User: A phenylalanine sits among aliphatic side chains and glutamates on a helix of my target, the NAD(P)H-dependent FMN reductase from Salinimicrobium. I have a 63-residue minibinder for that site.

Target: MNKILAFAGSNSPTSINHQLILNVSQRISEHEVEVLKMSEMEIPMFSIVREKEGAPQVVKELYEKIRNSKSLIISVNENNRMVSAYFKNIIDWLSRIERKFLQDKKILLMSTSPGRHGGAAALEYSKFIFTRFGGVVVESFSLPQFYENFDLEKGTIKNEVFELGVVEVVTSFSQQIKE

Starting binder: LNIRFNKEEREVLKRIARAIAKALVKAYPASGGNEEAEATLQEIARDTAAFYEELERQAREDQ

This is the structural model for those sequences.
């Protein structure tokens, strides 16, 4: 049994990426999954002046949760073909605490959006960046057309192609983190 | 399915099923607006899932 930390890279209280995190996390019974609701975390903008005053307590606590987890499930939203400014700010803070803050973490990386691309650009950007911080993206999954393919009332995927796809990546991820 | 597979065969077949799943996820957005293509891809997904579940069922029986 391994400890997994799961969160969406969005501060929106109605985050669709958070809904995908909830769905995927519920599929994992072999490992302990801690889900963070990032909309409840207020993180000041990174600056060198603020860094000299000390990292915010909420960032230190997030870093400790990451450090104490064997693996991560992260779903990123896409703004302007990149991750959100909110999530970029978190990355900026974490990298000042520890340059390799993802060192040896196995990551299931996800994205979803209302459009046909499912946040694919933000997902590819995140693969690159997470590697630079020492992480290993072992599986990835993108859910396009969120409102067509996801039932918000039930919290379930309603398209058999994407249901098969998510089952396969979750199964593979769960096996890979046992190692 | 009336065919029984041994452990080695089941692992090979599971890898094939996983590859099909990844291909379907990649292909599905390009089928948008074509109801026949969408239905075909969903049918393949349904059959692949059923086959994978059968492999898991046989593995449980071997224990």
């Amino acid at each position: 049994m391994n400890k997994i930390l799961a969160f969406a890279g969005s501060n929106s209280p109605t985050s669709i990426n958070h809904q995908l995190i909830l769905n995927v996390s519920q599929r994992i019974s072999e490992h302990e999954v801690e889900v963070l609701k990032m909309s409840e975390m207020e993180i000041p903008m990174f600056s060198i002046v603020r860094e000299k005053e000390g990292a915010p307590q909420v960032v230190k606590e997030l870093y400790e949760k990451i450090r104490n987890s064997k693996s991560l499930i992260i779903s990123v939203n896409e703004n302007n073909r990149m991750v959100s400014a909110y999530f970029k700010n978190i990355i900026d803070w974490l990298s000042r605490i520890e340059r390799k803050f993802l060192q040896d973490k196995k990551i299931l990386l996800m994205s979803t959006s209302p459009g046909r691309h499912g946040g694919a650009a933000a997902l590819e950007y995140s693969k690159f960046i997470f590697t630079r911080f020492g992480g290993v993206v072992v599986e990835s999954f993108s859910l396009p057309q969120f409102y067509e393919n996801f039932d918000l009332e039930k919290g379930t995927i309603k398209n058999e192609v994407f249901e098969l796809g998510v089952v396969e990546v979750v199964t593979s991820f769960s096996q890979q983190i046992k190692e | 399915l009336n065919i029984r597979f041994n452990k080695e065969e089941r692992e090979v077949l599971k890898r094939i099923a996983r590859a099909i799943a990844k291909a379907l996820v990649k292909a599905y957005p390009a089928s948008g607006g074509n109801e026949e293509a969408e239905a075909t891809l969903q049918e393949i997904a349904r059959d692949t899932a059923a086959f994978y579940e059968e492999l898991e069922r046989q593995a449980r029986e071997d224990q």

Expert: All the structures and binding outcomes here are computed, not measured. Each mutant is compared with the working design, the best one so far.

User: What does K22D do, in the binder's first helix?

Expert: It ranks worse. Binder Lys22 forms a salt bridge with target Glu139, whereas Asp22 finds no lasting partner. Binder Arg18 gains a bridge to target Glu168, but a negative charge probably suits this acidic neighborhood poorly.

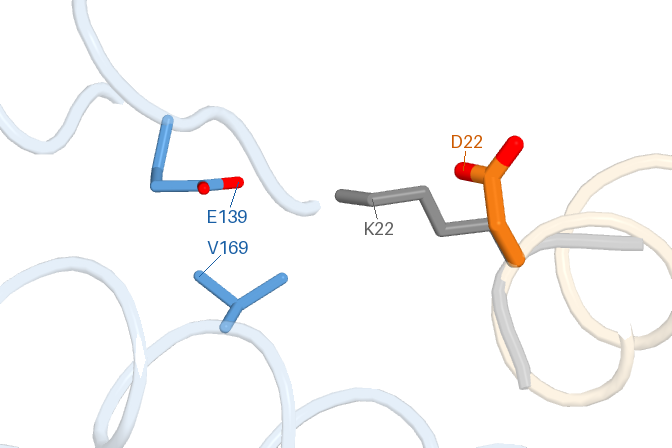
K22D near target Glu139 and Val169, with the old side chain gray, the new one orange and target residues blue. The close-ups each come from a single predicted structure, whose polar contacts are dashed; the text goes by what most predictions agree on, which may be fewer bonds.

User: And V25K, a turn further along?

Expert: Predicted affinity is far lower. Binder Val25 rests against the target's phenylalanine, Phe162, and with lysine the binder has no reliable placement. Burying a charge against that ring is the likely cost.

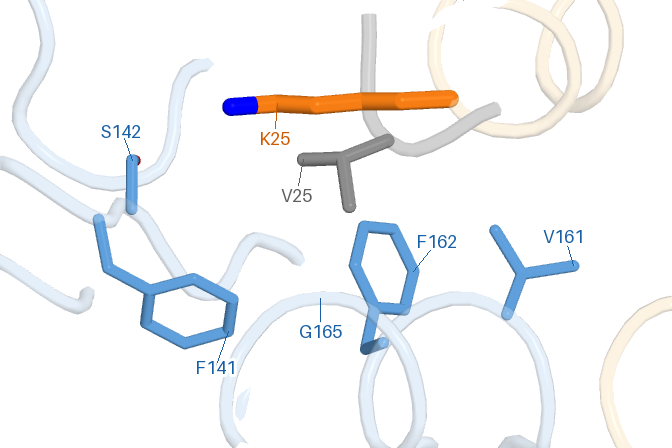
V25K with target Phe141, Ser142, Val161, Phe162 and Gly165.

User: What about Y28T on the same helix?

Expert: The calculation strongly disfavors it. Binder Tyr28 hydrogen-bonds to target Asn159 and lies against Asn159, Val161 and Phe162. The mutant yields no trustworthy complex, perhaps because threonine is too short to span that patch.

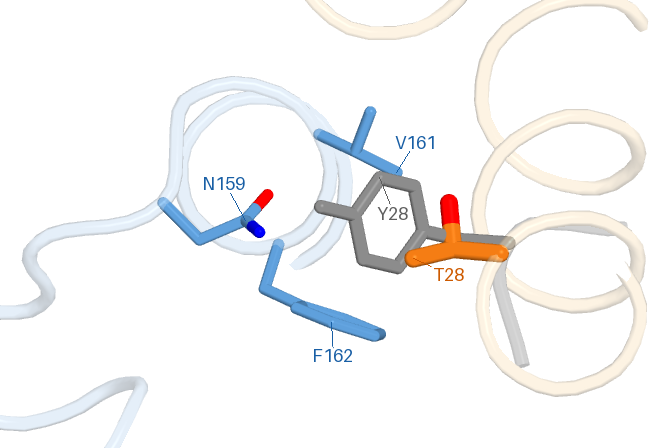
Y28T with target Asn159, Val161 and Phe162.

User: How does Y52A fare, in the second helix?

Expert: It ranks about the same and is not kept. Binder Tyr52 only grazes target Thr171, and Ala52 only grazes target Glu168, so the ring seems to contribute little in this design.

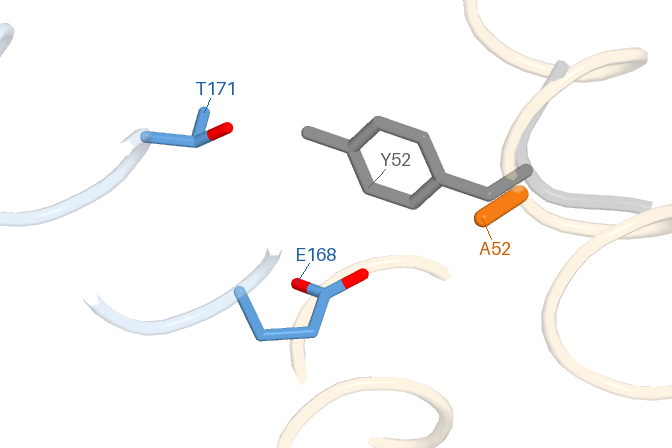
Y52A with target Glu168 and Thr171.

User: And Q42Y, earlier in that helix?

Expert: This mutant ranks far worse. Binder Gln42 lightly touches target Asn159, Glu160 and Val161, while tyrosine leaves the binding arrangement uncertain. A rigid ring may fit badly at this polar edge.

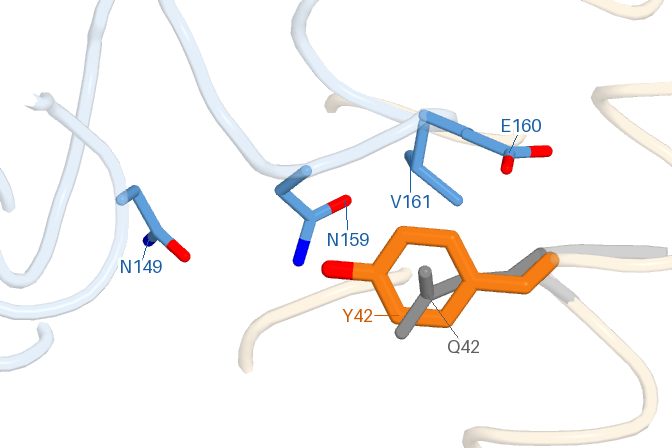
Q42Y laid onto the earlier pose, with target Asn149, Asn159, Glu160 and Val161.

User: What happens with P29N, at the end of the first helix?

Expert: Predicted affinity is higher, and P29N enters the working design. Binder Pro29 brushes target Arg116 and Pro144; Asn29 brushes target Pro144 and Phe162. Elsewhere, binder Glu38 gains a salt bridge to target Arg116. The direct contacts explain little, though removing proline may let the backbone settle differently.

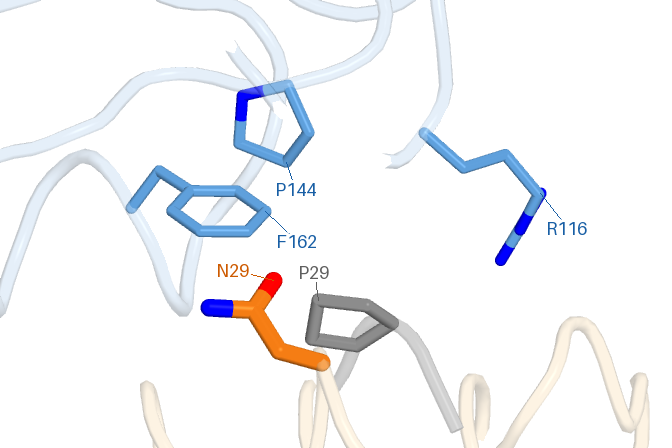
P29N with target Arg116, Pro144 and Phe162.

User: What about R18L+L24F, both in the first helix?

Expert: The pair ranks far worse. Binder Arg18 lies against target Glu168, and Leu18 adds target Leu164 and Val167. Binder Leu24 skims target Val161 and Leu164, but Phe24 holds no stable contact. The binder shifts, and despite new contacts elsewhere, its Tyr28 loses the hydrogen bond to target Asn159. Neither edit can be blamed alone.

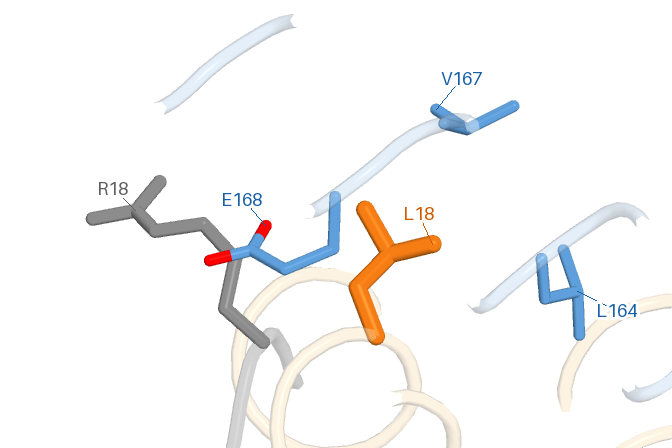
R18L with target Leu164, Val167 and Glu168.

User: And A21M+Q42M, one on each helix?

Expert: Together they are strongly disfavored. Binder Ala21 sits against target Leu164 and Glu168, while Met21 meets Val161 and Leu164. Binder position 42 trades target Asn159 for Val161 and Phe162. The binder moves, separating its Tyr28 from target Asn159 and Val161, which may outweigh the new hydrophobic contacts.

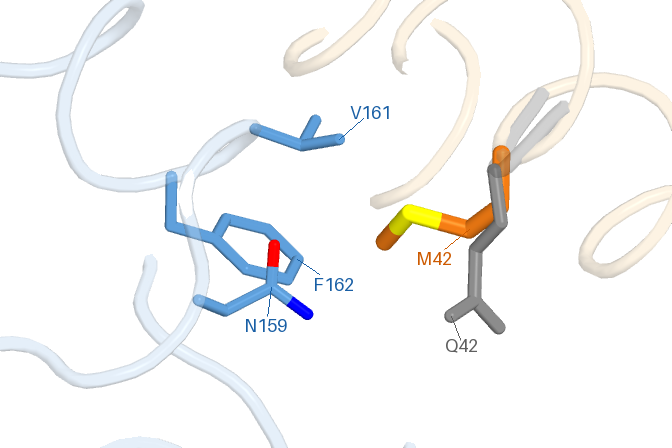
Q42M, the old binder laid onto the new pose, with target Asn159, Val161 and Phe162.

User: How about R18Y+A21W?

Expert: Predicted affinity is much lower. Binder Tyr18 keeps only a faint touch on target Glu168. Binder Trp21 spreads over target Phe141, Val161, Leu164, Gly165 and Val169, and hydrogen-bonds to the Val161 backbone. Other contacts appear too, but binder Lys22, Tyr28 and Glu38 lose target Glu168, Val161 and Arg116, respectively. Bulk at position 21 may disturb the surrounding fit, though no mutant isolates it.

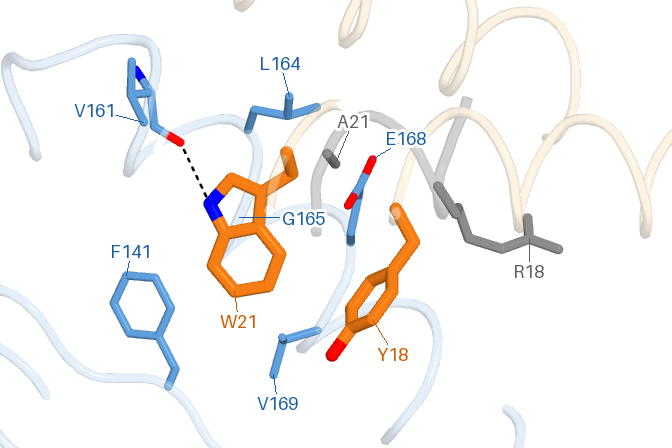
R18Y+A21W with target Phe141, Val161, Leu164, Gly165, Glu168 and Val169.

User: What does G33Q do, in the loop between the helices?

Expert: It ranks far worse. Binder Gly33 hardly reaches target Arg116, whereas Gln33 lies against it and forms a hydrogen bond. These contacts do not explain the drop.

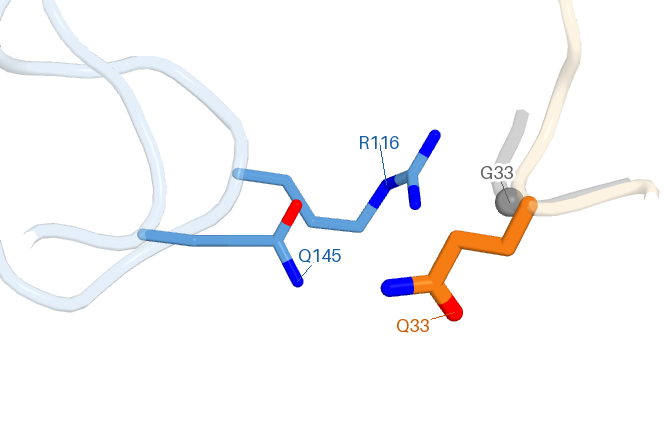
G33Q with target Arg116 and Gln145.

User: And L24R, back in the first helix?

Expert: The calculation disfavors it heavily. Binder Leu24's light contacts with target Val161 and Leu164 disappear with arginine. The binder repositions, gaining contacts elsewhere, but its Ala21 leaves target Glu168 and its Tyr28 leaves target Asn159. Both mutants that replace Leu24 shift, suggesting that leucine helps seat the helix.

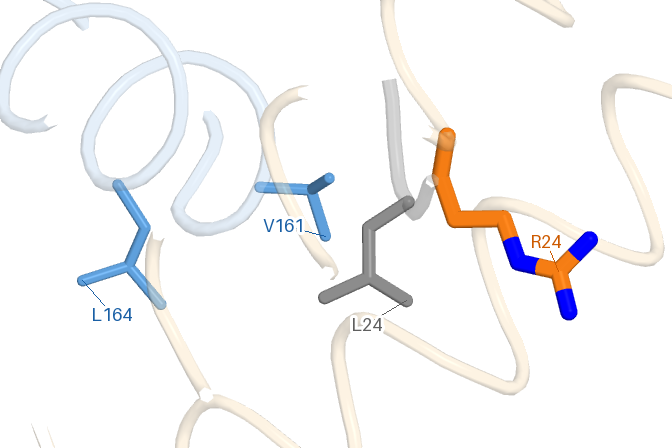
L24R with target Val161 and Leu164.

User: What about A45H, in the second helix?

Expert: That ranks far worse. Binder Ala45 nestles against target Glu160 and Val161, and histidine gives no dependable docking arrangement. There is probably room only for a small side chain.

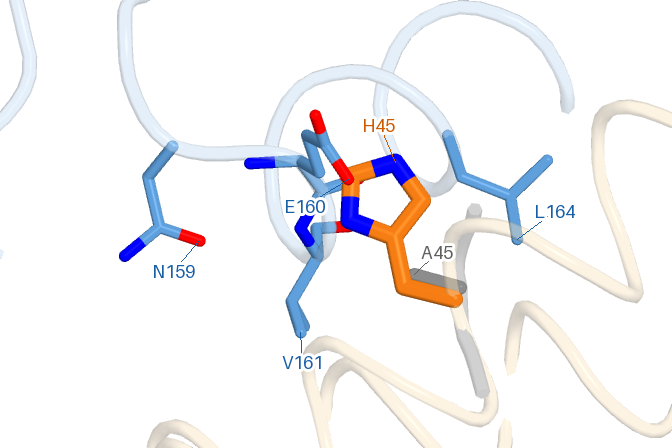
A45H laid onto the earlier pose, with target Asn159, Glu160, Val161 and Leu164.

User: And L41F+R46K on that helix?

Expert: Predicted affinity is essentially unchanged, so the working design stays. Binder Leu41 just reaches target Val161, while Phe41 presses on Val161 and Phe162. Binder Arg46 contacts target Glu160, but Lys46 has no consistent partner. The binder also shifts, parting its Tyr28 from target Asn159. Gains and losses may cancel.

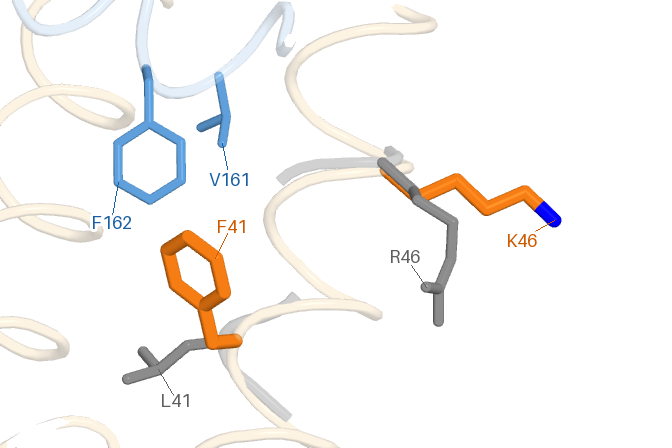
L41F+R46K, the old binder laid onto the new pose, with target Val161 and Phe162.

User: How does G33D fare in the loop?

Expert: It ranks worse. Binder Asp33 turns glycine's faint contact with target Arg116 into a salt bridge. Since both replacements add an interaction and still lose, the loop may need glycine's backbone freedom.

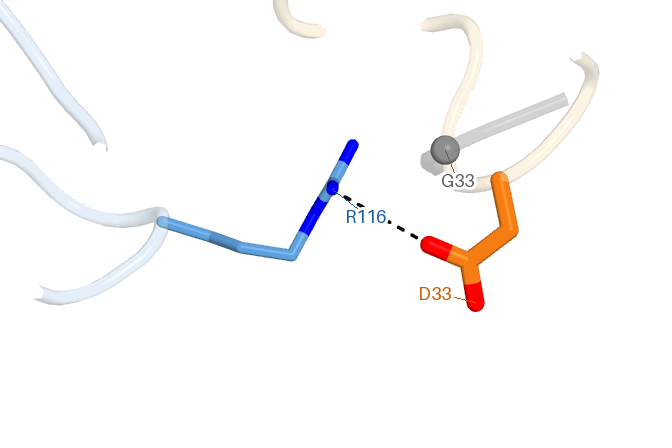
G33D with target Arg116.

User: What about N29Y+A49G, one on each helix?

Expert: The calculation favors this pair, and both edits join the working design. Where binder Asn29 only brushes target Pro144 and Phe162, Tyr29 packs against both and target His117, and hydrogen-bonds to the backbone of target Ser142. Binder position 49 skims target Leu164 before and after. Tyrosine's ring and hydroxyl offer a plausible explanation, but the two edits are not separated.

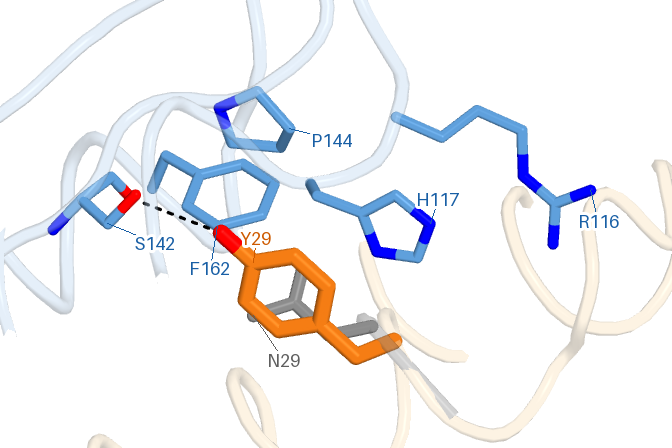
N29Y with target Arg116, His117, Ser142, Pro144 and Phe162.

User: And R18L+Q42R?

Expert: It ranks better, and both edits are kept. Binder Leu18 retains arginine's contact with target Glu168 and adds Thr171. In the preceding design, binder Gln42 lies against target Asn159 and Glu160 and hydrogen-bonds to the latter's backbone; Arg42 keeps Asn159 and forms a salt bridge with Glu160. Binder Tyr52 gains target Val167, while binder Ala45 loses target Leu164. Charge pairing may help, though neither edit stands alone. R18L also appears in a far worse mutant, so its companions seem to matter.

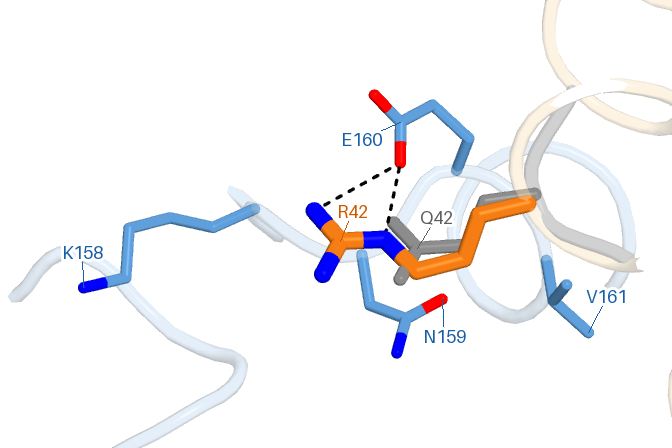
Q42R with target Lys158, Asn159, Glu160 and Val161.

User: Which design is best overall?

Expert: The one carrying R18L+P29Y+Q42R+A49G relative to the start. It ranks far better than the starting binder, and its interface is predicted with confidence.

Final binder: LNIRFNKEEREVLKRIALAIAKALVKAYYASGGNEEAEATLREIARDTGAFYEELERQAREDQ

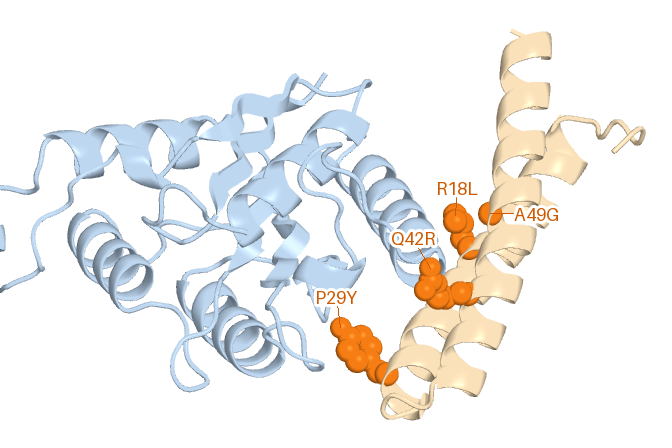
The final complex, target pale blue and binder pale orange, with side chains that differ from the start as orange spheres.

User: So what does this target want from a binder?

Expert: The predictions favor a close hydrophobic fit over target Val161, Phe162 and Leu164, supplied by binder Val25, Tyr28 and Thr48, with small alanines at 21 and 45. Binder Tyr28 and Tyr29 combine ring packing with hydrogen bonds to target Asn159 and Ser142, respectively. Around that center, positive side chains meet acidic ones: binder Arg42 and Arg46 pair with target Glu160, and binder Lys22 with target Glu168. Binder Leu18 and Tyr52 extend the packing to target Thr171 and Val167.

On the binder, the predictions favor keeping Leu24 and Gly33, and avoiding an acid at 22, lysine at 25, a short side chain at 28, rings at 42 or 45, and probably bulk at 21. Extra contacts alone do not ensure higher predicted affinity.